# Side-chain swaps in a nanobody against an RNase P subunit p30 family protein

The target was an RNase P subunit p30 family protein from Pentapetalae: MAFFDLNVPYSYPSQSGGKEVAVSVANKLRVKLATKAMELGYVGIAHNHSIGGVMTEKDSCTIPLLTLGSLIKAAPRLSSSVAFHRDLLGVPRSTPFRQYTRVTVKLESKAQCLGLNSGNPVLKSYDIVAVRPMNQYAFDQACTKAEVDIISIDFSNLPFRLMHPTVKAAIKRGVYFEIKYSDLLKDAEKRRQVISNAQLLVDWTKGKNLIISSGSPSVTELRGLFSLLLLLHMDLDGEDNICP

The starting nanobody, numbered sequentially along its chain: QVQLVESGGGSVQAGGSLRLSCAASGKTYSTIYYGWFRQAPGKEREGVAALNIIFGSTYYADSVKGRFTVSLDNAKNTVYLQMNSLKPEDTALYYCAAGRRYSYRVLRPEEYQYWGQGTQVTVSA

Modelled complex:
């Protein structure tokens, strides 16, 4: 069984003020998050840039991938930890560690929904396109029309209704729903809301087309997939390359 | 730079089976799609099957659905095309391709950046 964390946050240097020191600190955090994911048995990650405002050409992908040298330098015992966890998960030791770029667009307006297509050059510069719908119209458009890979839902604060026919339409189009693990680390009330809403989605999808991701820049919030599944009462398919 | 080398082509009688292999090497760590394409003499290159390696989704041309299966061996970085119930119409030069782009048109050749040299499949009546 192979696992990916498709939501490892990335902030462009302009968001960090562009200063050399701030860029160096952010890059060290990225390396720590990547090495931790590898140590936990993940076979790949996606570096995720979130767009909360108006999309401009400055949002086009310039995310630098991490080099093997930087990963080994940061975690000298990385190889043995990877081998150990891969043996535990039944993943071949020689499986390449994969890195992808992702953009997540906060989706509110009709105009934003119309821009979610394969002709958009900003979106086309990324490997993976995700959306975070903020109202019922955006959710319905993401499920039924938008040319996207992932619908990321904040199950702790759901601003729309999950509708069975609409969810089913998204699955037929090959779209995946994302549950962020970091939402389960919040207070107990929010955790219960996340579990309740996620279980409804699991029941409707039969566990298909679901992704569990970290969604957090904190190394301490990364968890093994089996711990997440126990919290969510989810059954996984036994297939390789499953994105929980 | 991704390098792709196909193998496993050959001649077979109608109704027979073949398995094509595509060994990928180089900077394969950001590949999202592997695709199989074919080109018969005098025809345009057409998509046969594709695999999204992140989600495990598979895609097939209508002409091969139920007969062909695409798969990936992650450890060997090798893509397979299992071809069953072969027909004379399946005779073509088969190409492996690799892509790293957001796309929902994975059976279109223009969505792929790297190509192999091809392996011939011939199906006799």
């Amino acid at each position: 069984m192979a696992f990916f964390d498709l939501n490892v946050p990335y902030s462009y240097p302009s968001q960090s003020g562009g200063k050399e020191v701030a860029v160096s600190v952010a890059n060290k955090l990225r390396v720590k998050l990547a090495t931790k994911a590898m140590e936990l048995g993940y076979v790949g990650i996606a570096h995720n840039h979130s767009i909360g405002g108006v999309m401009t050409e400055k949002d086009s992908c310039t995310i630098p991938l991490l080099t093997l040298g930087s990963l080994i330098k940061a975690a000298p015992r990385l190889s043995s930890s990877v081998a150990f966890h891969r043996d535990l998960l039944g993943v071949p030791r020689s499986t390449p560690f994969r890195q992808y770029t992702r953009v997540t667009v906060k989706l509110e307006s009709k105009a934003q929904c119309l821009g979610l297509n394969s002709g958009n050059p900003v979106l086309k510069s990324y490997d993976i396109v995700a959306v975070r719908p903020m109202n019922q119209y955006a959710f319905d458009q993401a499920c039924t029309k938008a040319e996207v890979d992932i619908i990321s839902i904040d199950f702790s604060n759901l601003p729309f209704r999950l509708m069975h026919p609409t969810v089913k339409a998204a699955i037929k189009r090959g779209v995946y729903f994302e549950i962020k693990y970091s939402d389960l680390l919040k207070d107990a009330e929010k955790r219960r809301q996340v579990i309740s809403n996620a279980q409804l989605l699991v029941d409707w999808t039969k566990g298909k087309n679901l992704i569990i991701s970290s969604g957090s820049p904190s190394v301490t919030e990364l968890r093994g997939l089996f711990s997440l599944l126990l919290l969510l009462h989810m059954d996984l398919d036994g297939e390789d390359n499953i994105c929980p | 730079q991704v390098q792709l080398v196909e193998s496993g082509g050959g001649s077979v009688q109608a109704g027979g089976s073949l398995r094509l292999s595509c060994a990928a090497s180089g900077k394969t760590y950001s590949t999202i799609y592997y695709g199989w394409f074919r080109q018969a003499p005098g025809k345009e290159r057409e998509g046969v099957a594709a695999l999204n390696i992140i989600f495990g989704s598979t895609y097939y041309a209508d002409s091969v659905k139920g007969r062909f299966t695409v798969s990936l061996d992650n450890a060997k970085n090798t893509v397979y095309l299992q071809m069953n119930s072969l027909k004379p119409e399946d005779t073509a030069l088969y190409y492996c391709a690799a892509g790293r782009r957001y796309s929902y048109r994975v059976l279109r050749p223009e969505e792929y950046q790297y190509w192999g040299q091809g392996t011939q499949v011939t199906v006799s009546a």

All structures and binding effects here were computed, not measured, and may be mistaken.

## Trial 1

The starting nanobody, the first template, received Ile32Leu and Phe55Glu. Ile32 had touched target Tyr100 and Asp127, while Phe55 lay against target Leu6, Asp149, Ile150, Tyr176 and Ile211. The swaps were predicted to diminish binding sharply, and no reliable pose emerged. A carboxylate probably suited that largely hydrophobic patch poorly, though neither swap was tested alone.

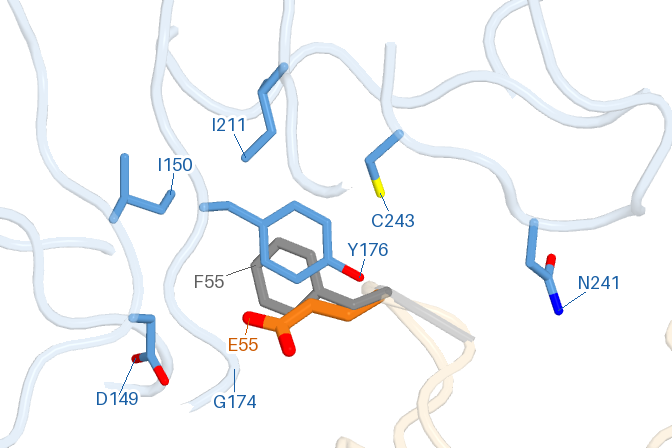
Phe55Glu overlaid on the template's pose near target Asp149, Ile150, Tyr176 and Ile211, with the old side chain gray, the new orange and target residues blue. Here and below, any dashes link polar atoms that lie close in one sampled model; the text counts only contacts that most of the models share.

## Trial 2

Next came Ser30Trp, Thr31Ile and Ile32Arg. Ser30 had grazed target Gln99 and Tyr100, Thr31 made a backbone hydrogen bond to Tyr100, and Ile32 touched Tyr100 and Asp127. Predicted binding hardly changed, so the template stayed. Arg32 formed a salt bridge with target Asp149, perhaps offset by the lost bond and packing at Tyr100.

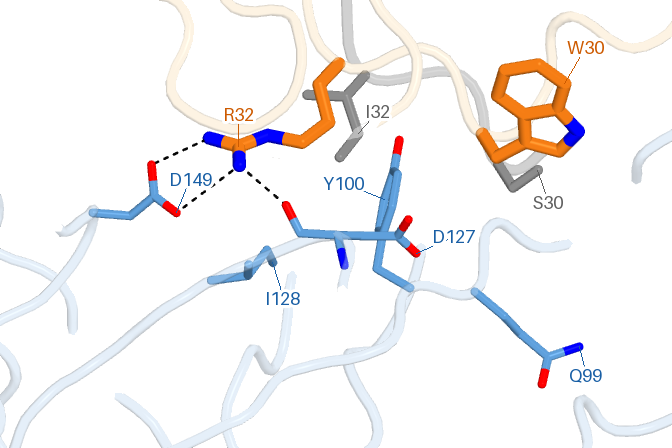
Ile32Arg and Ser30Trp with target Gln99, Tyr100, Asp127 and Asp149.

## Trial 3

Tyr29Phe, Ile32Phe and Ile54Val were combined. Tyr29 had touched target Leu65 and paired backbones with Gln99, and the isoleucines flanked target Tyr100, with Ile54 also reaching Leu6 and Ile128. The modelled interaction got weaker. Phe29 gave up both contacts for target Arg98, Phe32 lost Asp127, and Val54 exchanged Ile128 for Phe4. Any of these could have been responsible.

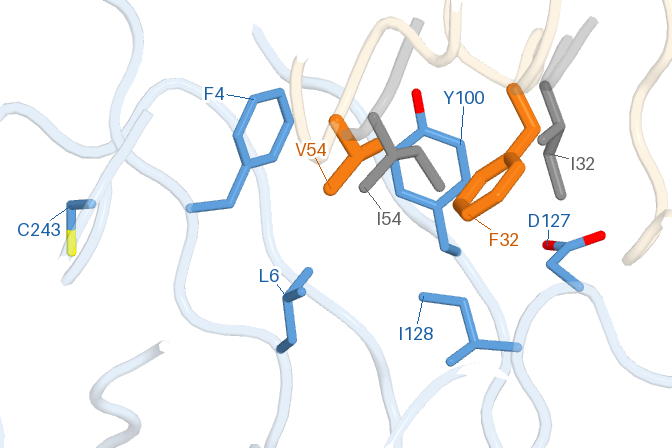
Ile54Val and Ile32Phe with target Phe4, Leu6, Tyr100 and Ile128.

## Trial 4

Tyr29His and Ile54Tyr changed the residue beside target Leu65 and Gln99 and the one against target Leu6, Tyr100 and Ile128. Predicted binding fell steeply, leaving no dependable pose. Tyrosine may have been too bulky at 54, but His29 could also have contributed.

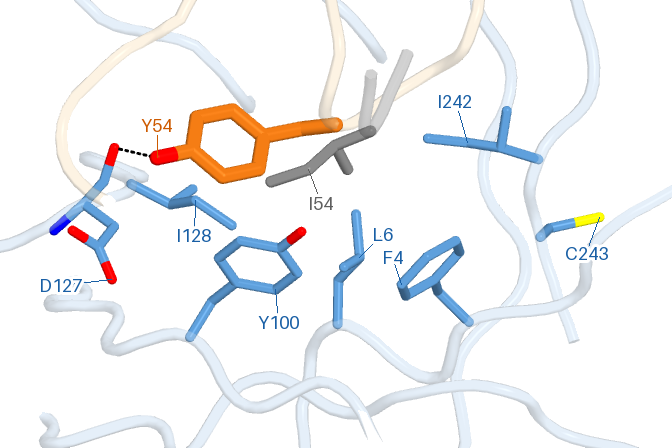
Ile54Tyr with target Leu6, Tyr100 and Ile128.

## Trial 5

Thr31Ala and Ile32Asp altered neighbours that both contacted target Tyr100, with Ile32 also touching Asp127. The modelled interaction became much weaker, and its pose was uncertain. Plausibly, Asp32 both sacrificed hydrophobic packing and repelled target Asp127.

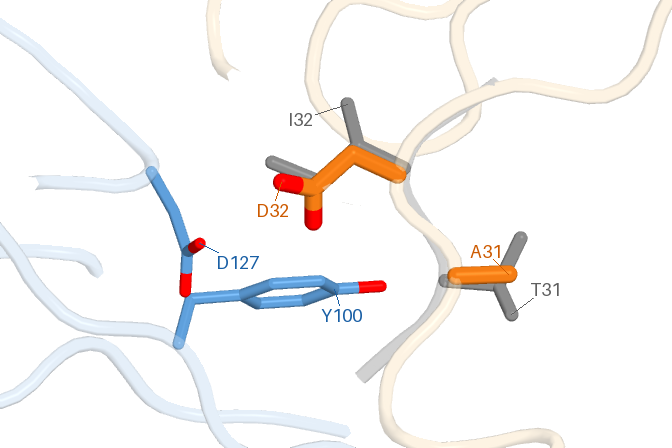
Ile32Asp and Thr31Ala overlaid on the template's pose beside target Tyr100 and Asp127.

## Trial 6

This trial made Tyr29Asp, Ser30Asn and Tyr104Phe. Tyr29 had contacted target Leu65 and Gln99, Ser30 skimmed the surface nearby, and Tyr104 in CDR3 rested on target Glu147. The set was predicted to boost binding and became the template. Asp29 touched target Thr95, Phe104 added Val148, and binder Arg105 gained a hydrogen bond to target Ser118. Losing the hydroxyl may have let the ring settle closer.

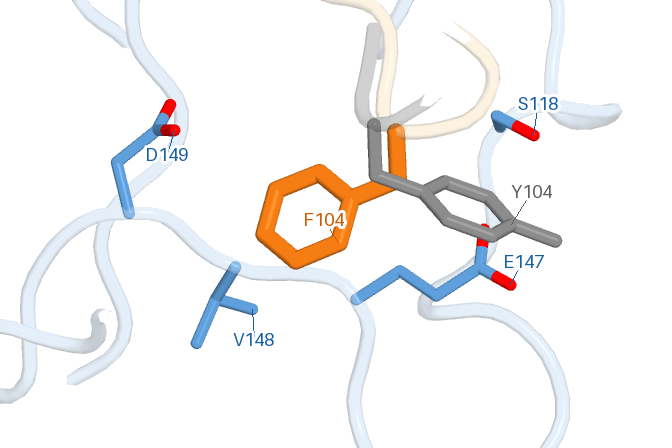
Tyr104Phe with target Ser118, Glu147 and Val148.

## Trial 7

Asp29His, Ile54Met and Arg101Asn followed. Asp29 had touched target Thr95, Ile54 met Leu6, Tyr100 and Ile128, and Arg101 brushed the target's Lys124–Asp127 stretch. The modelled interaction weakened. His29 made only glancing contacts, Met54 lost target Leu6, and binder Phe55 lost its backbone hydrogen bond to target Tyr176. Methionine possibly unsettled its neighbour in CDR2.

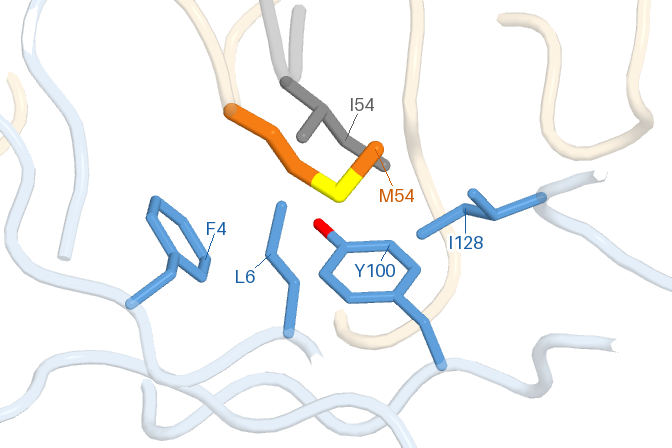
Ile54Met with target Leu6, Tyr100 and Ile128.

## Trial 8

The swaps were Asp29Asn, Phe55Tyr and Arg100Lys. Asp29 had rested on target Thr95, Phe55 occupied the patch around target Tyr176, and binder Arg100 grazed Asp127. Predicted binding held about level, and the template was retained. Tyr55 kept the packing and reached target Ile211, though the backbone bond to Tyr176 disappeared. The patch seemed to accept either ring.

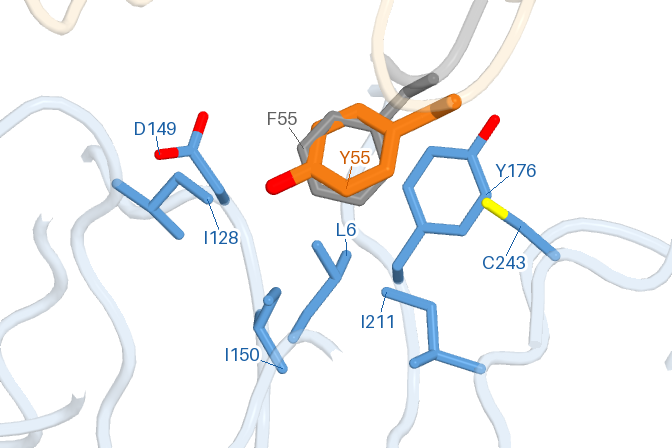
Phe55Tyr with target Leu6, Ile150, Tyr176 and Ile211.

## Trial 9

CDR3 received Ser103Leu, Phe104Tyr and Gln113Asp. Only Phe104 had made steady contact, with target Glu147 and Val148. These swaps were predicted to diminish binding. Tyr104 lost target Val148, and binder Arg105 lost its bond to Ser118. This mirrored trial 6, supporting phenylalanine at 104 without isolating its effect.

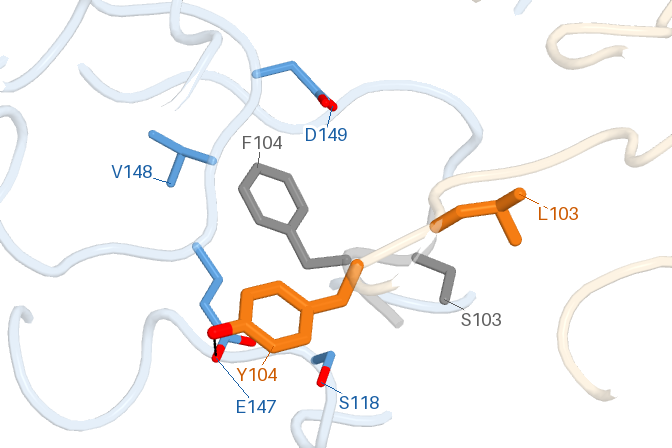
Phe104Tyr and Ser103Leu with target Ser118, Glu147 and Val148.

## Trial 10

Ile53Val and Ser57Asn changed loosely engaged CDR2 residues, the first near target Arg98 and Tyr100, the second near Tyr176. The modelled interaction got stronger, and both were carried forward. Val53 remained peripheral, while Asn57 hydrogen-bonded to the backbone of target Gly174. The amide's longer reach was the likelier explanation.

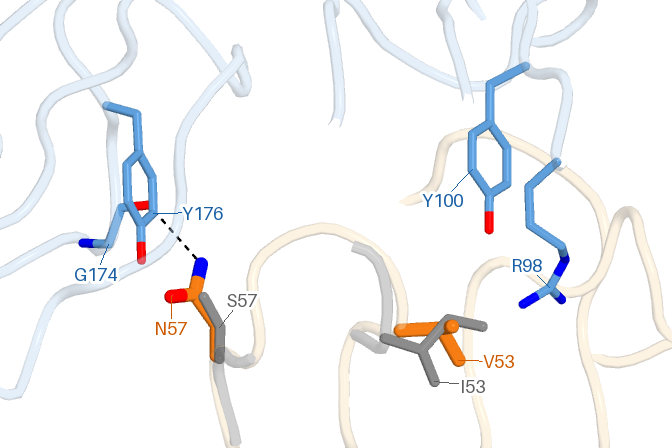
Ser57Asn and Ile53Val with target Arg98, Tyr100, Gly174 and Tyr176.

## Trial 11

Asn30Ser, Ile32Leu and Asn52Arg went in together. Asn30 had skimmed target Leu65 and Gln99, Ile32 touched Tyr100 and Asp127, and Asn52 had no lasting contact. Predicted binding rose, making this the template. Arg52 formed a salt bridge with target Asp149, a plausible source of the gain, and binder Tyr102 added a backbone bond to target Lys124. Leu32 kept only Asp127, and its tolerance here pointed to Glu55 as the problem in trial 1.

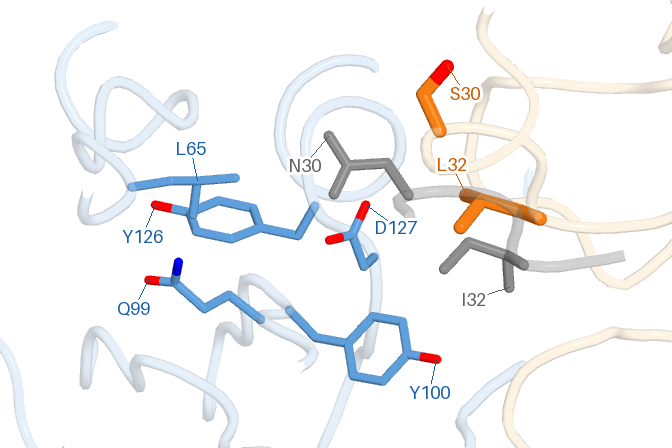
Ile32Leu and Asn30Ser with target Leu65, Gln99, Tyr100 and Asp127.

## Trial 12

Ile54Gly and Arg101Gln came next. Ile54 had been lying against target Tyr100, Asp127 and Ile128, and Arg101 against Lys124. The pair was predicted to diminish binding greatly. The pose shifted, Gly54 had no steady partner, and Gln101 bonded to target Arg98. Removing the side chain at 54 probably cost a hydrophobic anchor.

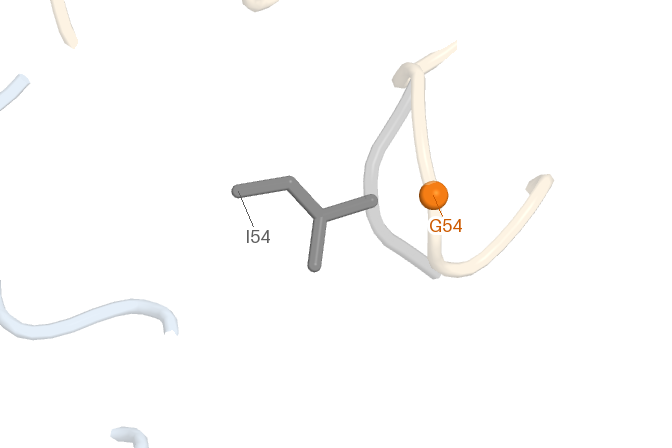
Ile54Gly, with no target residue near enough to be drawn.

## Trial 13

Ile54Leu and Arg105Lys replaced the residue against target Tyr100, Asp127 and Ile128 and the one that touched target Ser118 and salt-bridged Glu147. The modelled interaction was essentially unchanged, as was the template. Leu54 kept Tyr100 and Ile128 while trading Asp127 for Phe4 and Leu6, and Lys105 preserved the bridge. Similar chemistry apparently sufficed.

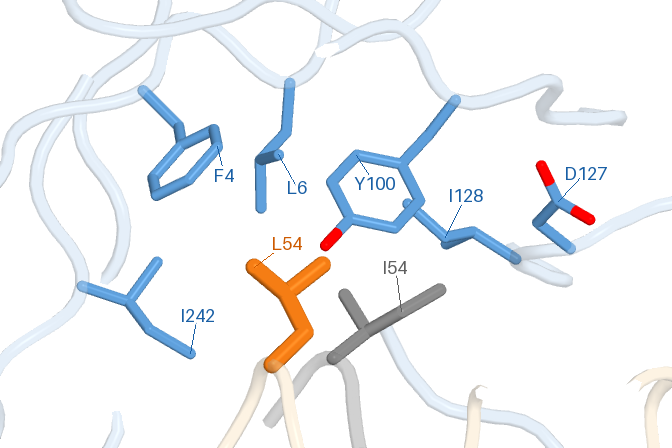
Ile54Leu with target Phe4, Leu6, Tyr100 and Ile128.

## Trial 14

This round combined Arg100Val, Arg101Leu and Gln113Asp in CDR3. Of these, only Arg101 had a steady partner, target Lys124. The swaps were predicted to boost binding and entered the template. None made a firm contact, but binder Phe104 gained target Arg173 and Val175. Less positive charge near target Lys124 may have helped, though the new side chains' contacts did not explain the gain.

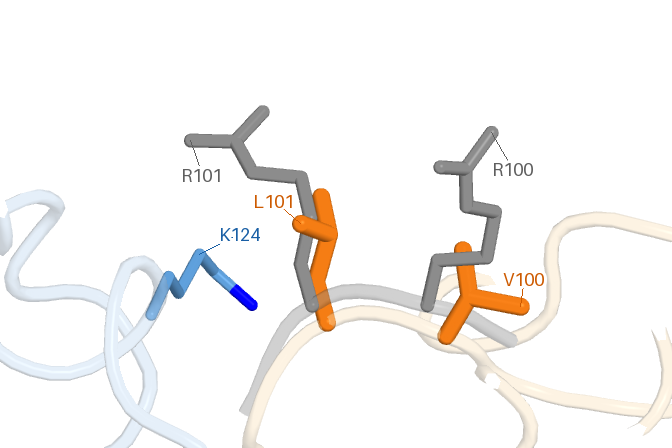
Arg101Leu and Arg100Val with target Lys124.

## Trial 15

Asn57Tyr, Phe104Glu and Arg105Asn were tried together. Asn57 had bonded to target Gly174, Phe104 lay on Glu147, Val148, Arg173 and Val175, and Arg105 salt-bridged Glu147. The modelled interaction got far weaker, with no trustworthy pose. Adding an acid beside target Glu147 while removing its positive partner and the ring was a likely cause.

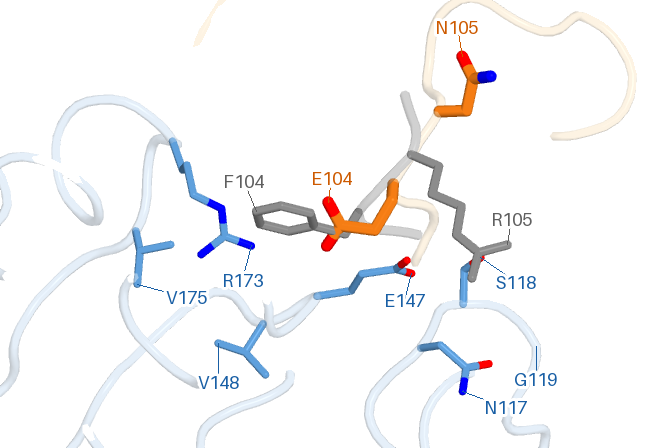
Phe104Glu and Arg105Asn with target Glu147, Val148, Arg173 and Val175.

## Trial 16

The template received Phe55Leu, Asn57Met and Leu101Asp. Phe55 had spanned the patch from target Leu6 to Ile211, Asn57 bonded to Gly174, and Leu101 grazed Lys124. Predicted binding dropped heavily. Leu55 kept target Tyr176 and Ile211 but lost Leu6, Asp149 and Ile150, suggesting it was too small. Met57 also gave up the hydrogen bond, while Asp101 stayed peripheral.

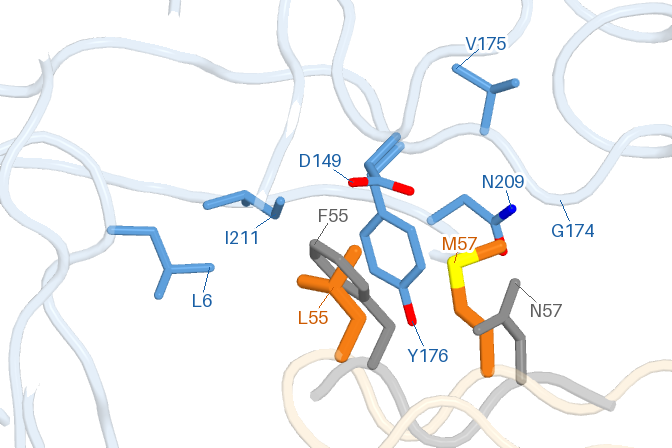
Phe55Leu and Asn57Met with target Leu6, Asp149, Gly174, Tyr176 and Ile211.

## Trial 17

The swaps here were Asn57Leu, Leu101Arg and Tyr102Thr. Asn57 had bonded to target Gly174, and Leu101 brushed Lys124. Tyr102 lay against target Leu123, Lys124, Val129 and Asp149, hydrogen-bonding to Lys124, Glu147 and Asp149. The modelled interaction grew weaker. Thr102 held Lys124 and bonded to the target backbone at Tyr126 and Asp127, but seemed too short to reach the other partners. Leu57 lost the Gly174 bond, and Arg101 made little contact.

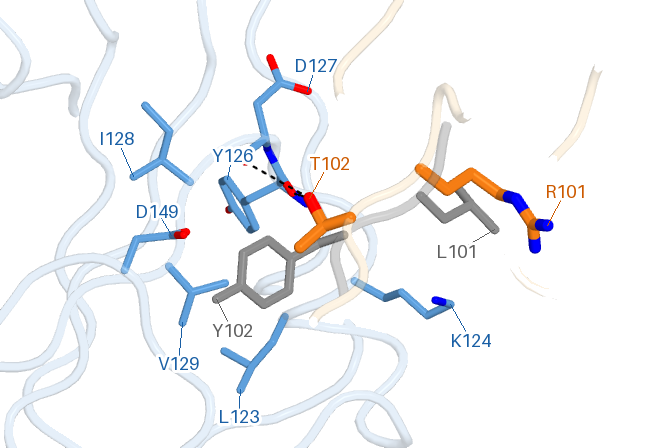
Tyr102Thr and Leu101Arg with target Leu123, Lys124, Val129 and Asp149.

## What the predictions favor

The best design came from trial 14 and was predicted to bind far more strongly than the start, with a confidently modelled interface: QVQLVESGGGSVQAGGSLRLSCAASGKTDSTLYYGWFRQAPGKEREGVAALRVIFGNTYYADSVKGRFTVSLDNAKNTVYLQMNSLKPEDTALYYCAAGVLYSFRVLRPEEYDYWGQGTQVTVSA

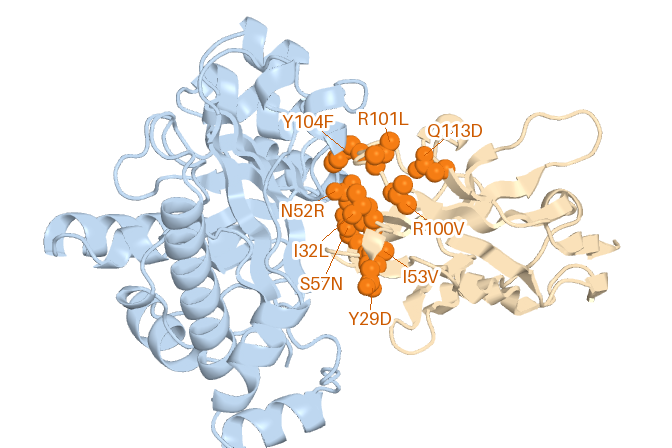
The final complex, with the target pale blue, the binder pale orange and side chains that differ from the start as orange spheres.

Since swaps were always grouped, individual preferences remained inferences. The predictions favored an aromatic ring at binder position 55 for the target's Leu6, Ile150, Tyr176 and Ile211 patch, and isoleucine or leucine at 54 against target Tyr100 and Ile128. In CDR3, they favored Tyr102 reaching from target Lys124 to Asp149, and Phe104 over target Val148 and Val175.

Around that core, the preferred polar partners were Arg52 for target Asp149, arginine or lysine at 105 for target Glu147, and Asn57 for the target's Gly174 backbone. Binder Glu111 also paired with target Lys124.

The changes to avoid, judging by weaker predicted binding, were acids at binder positions 32, 55 or 104, glycine or tyrosine at 54, smaller side chains at 55 or 102, and hydrophobic replacements for Asn57.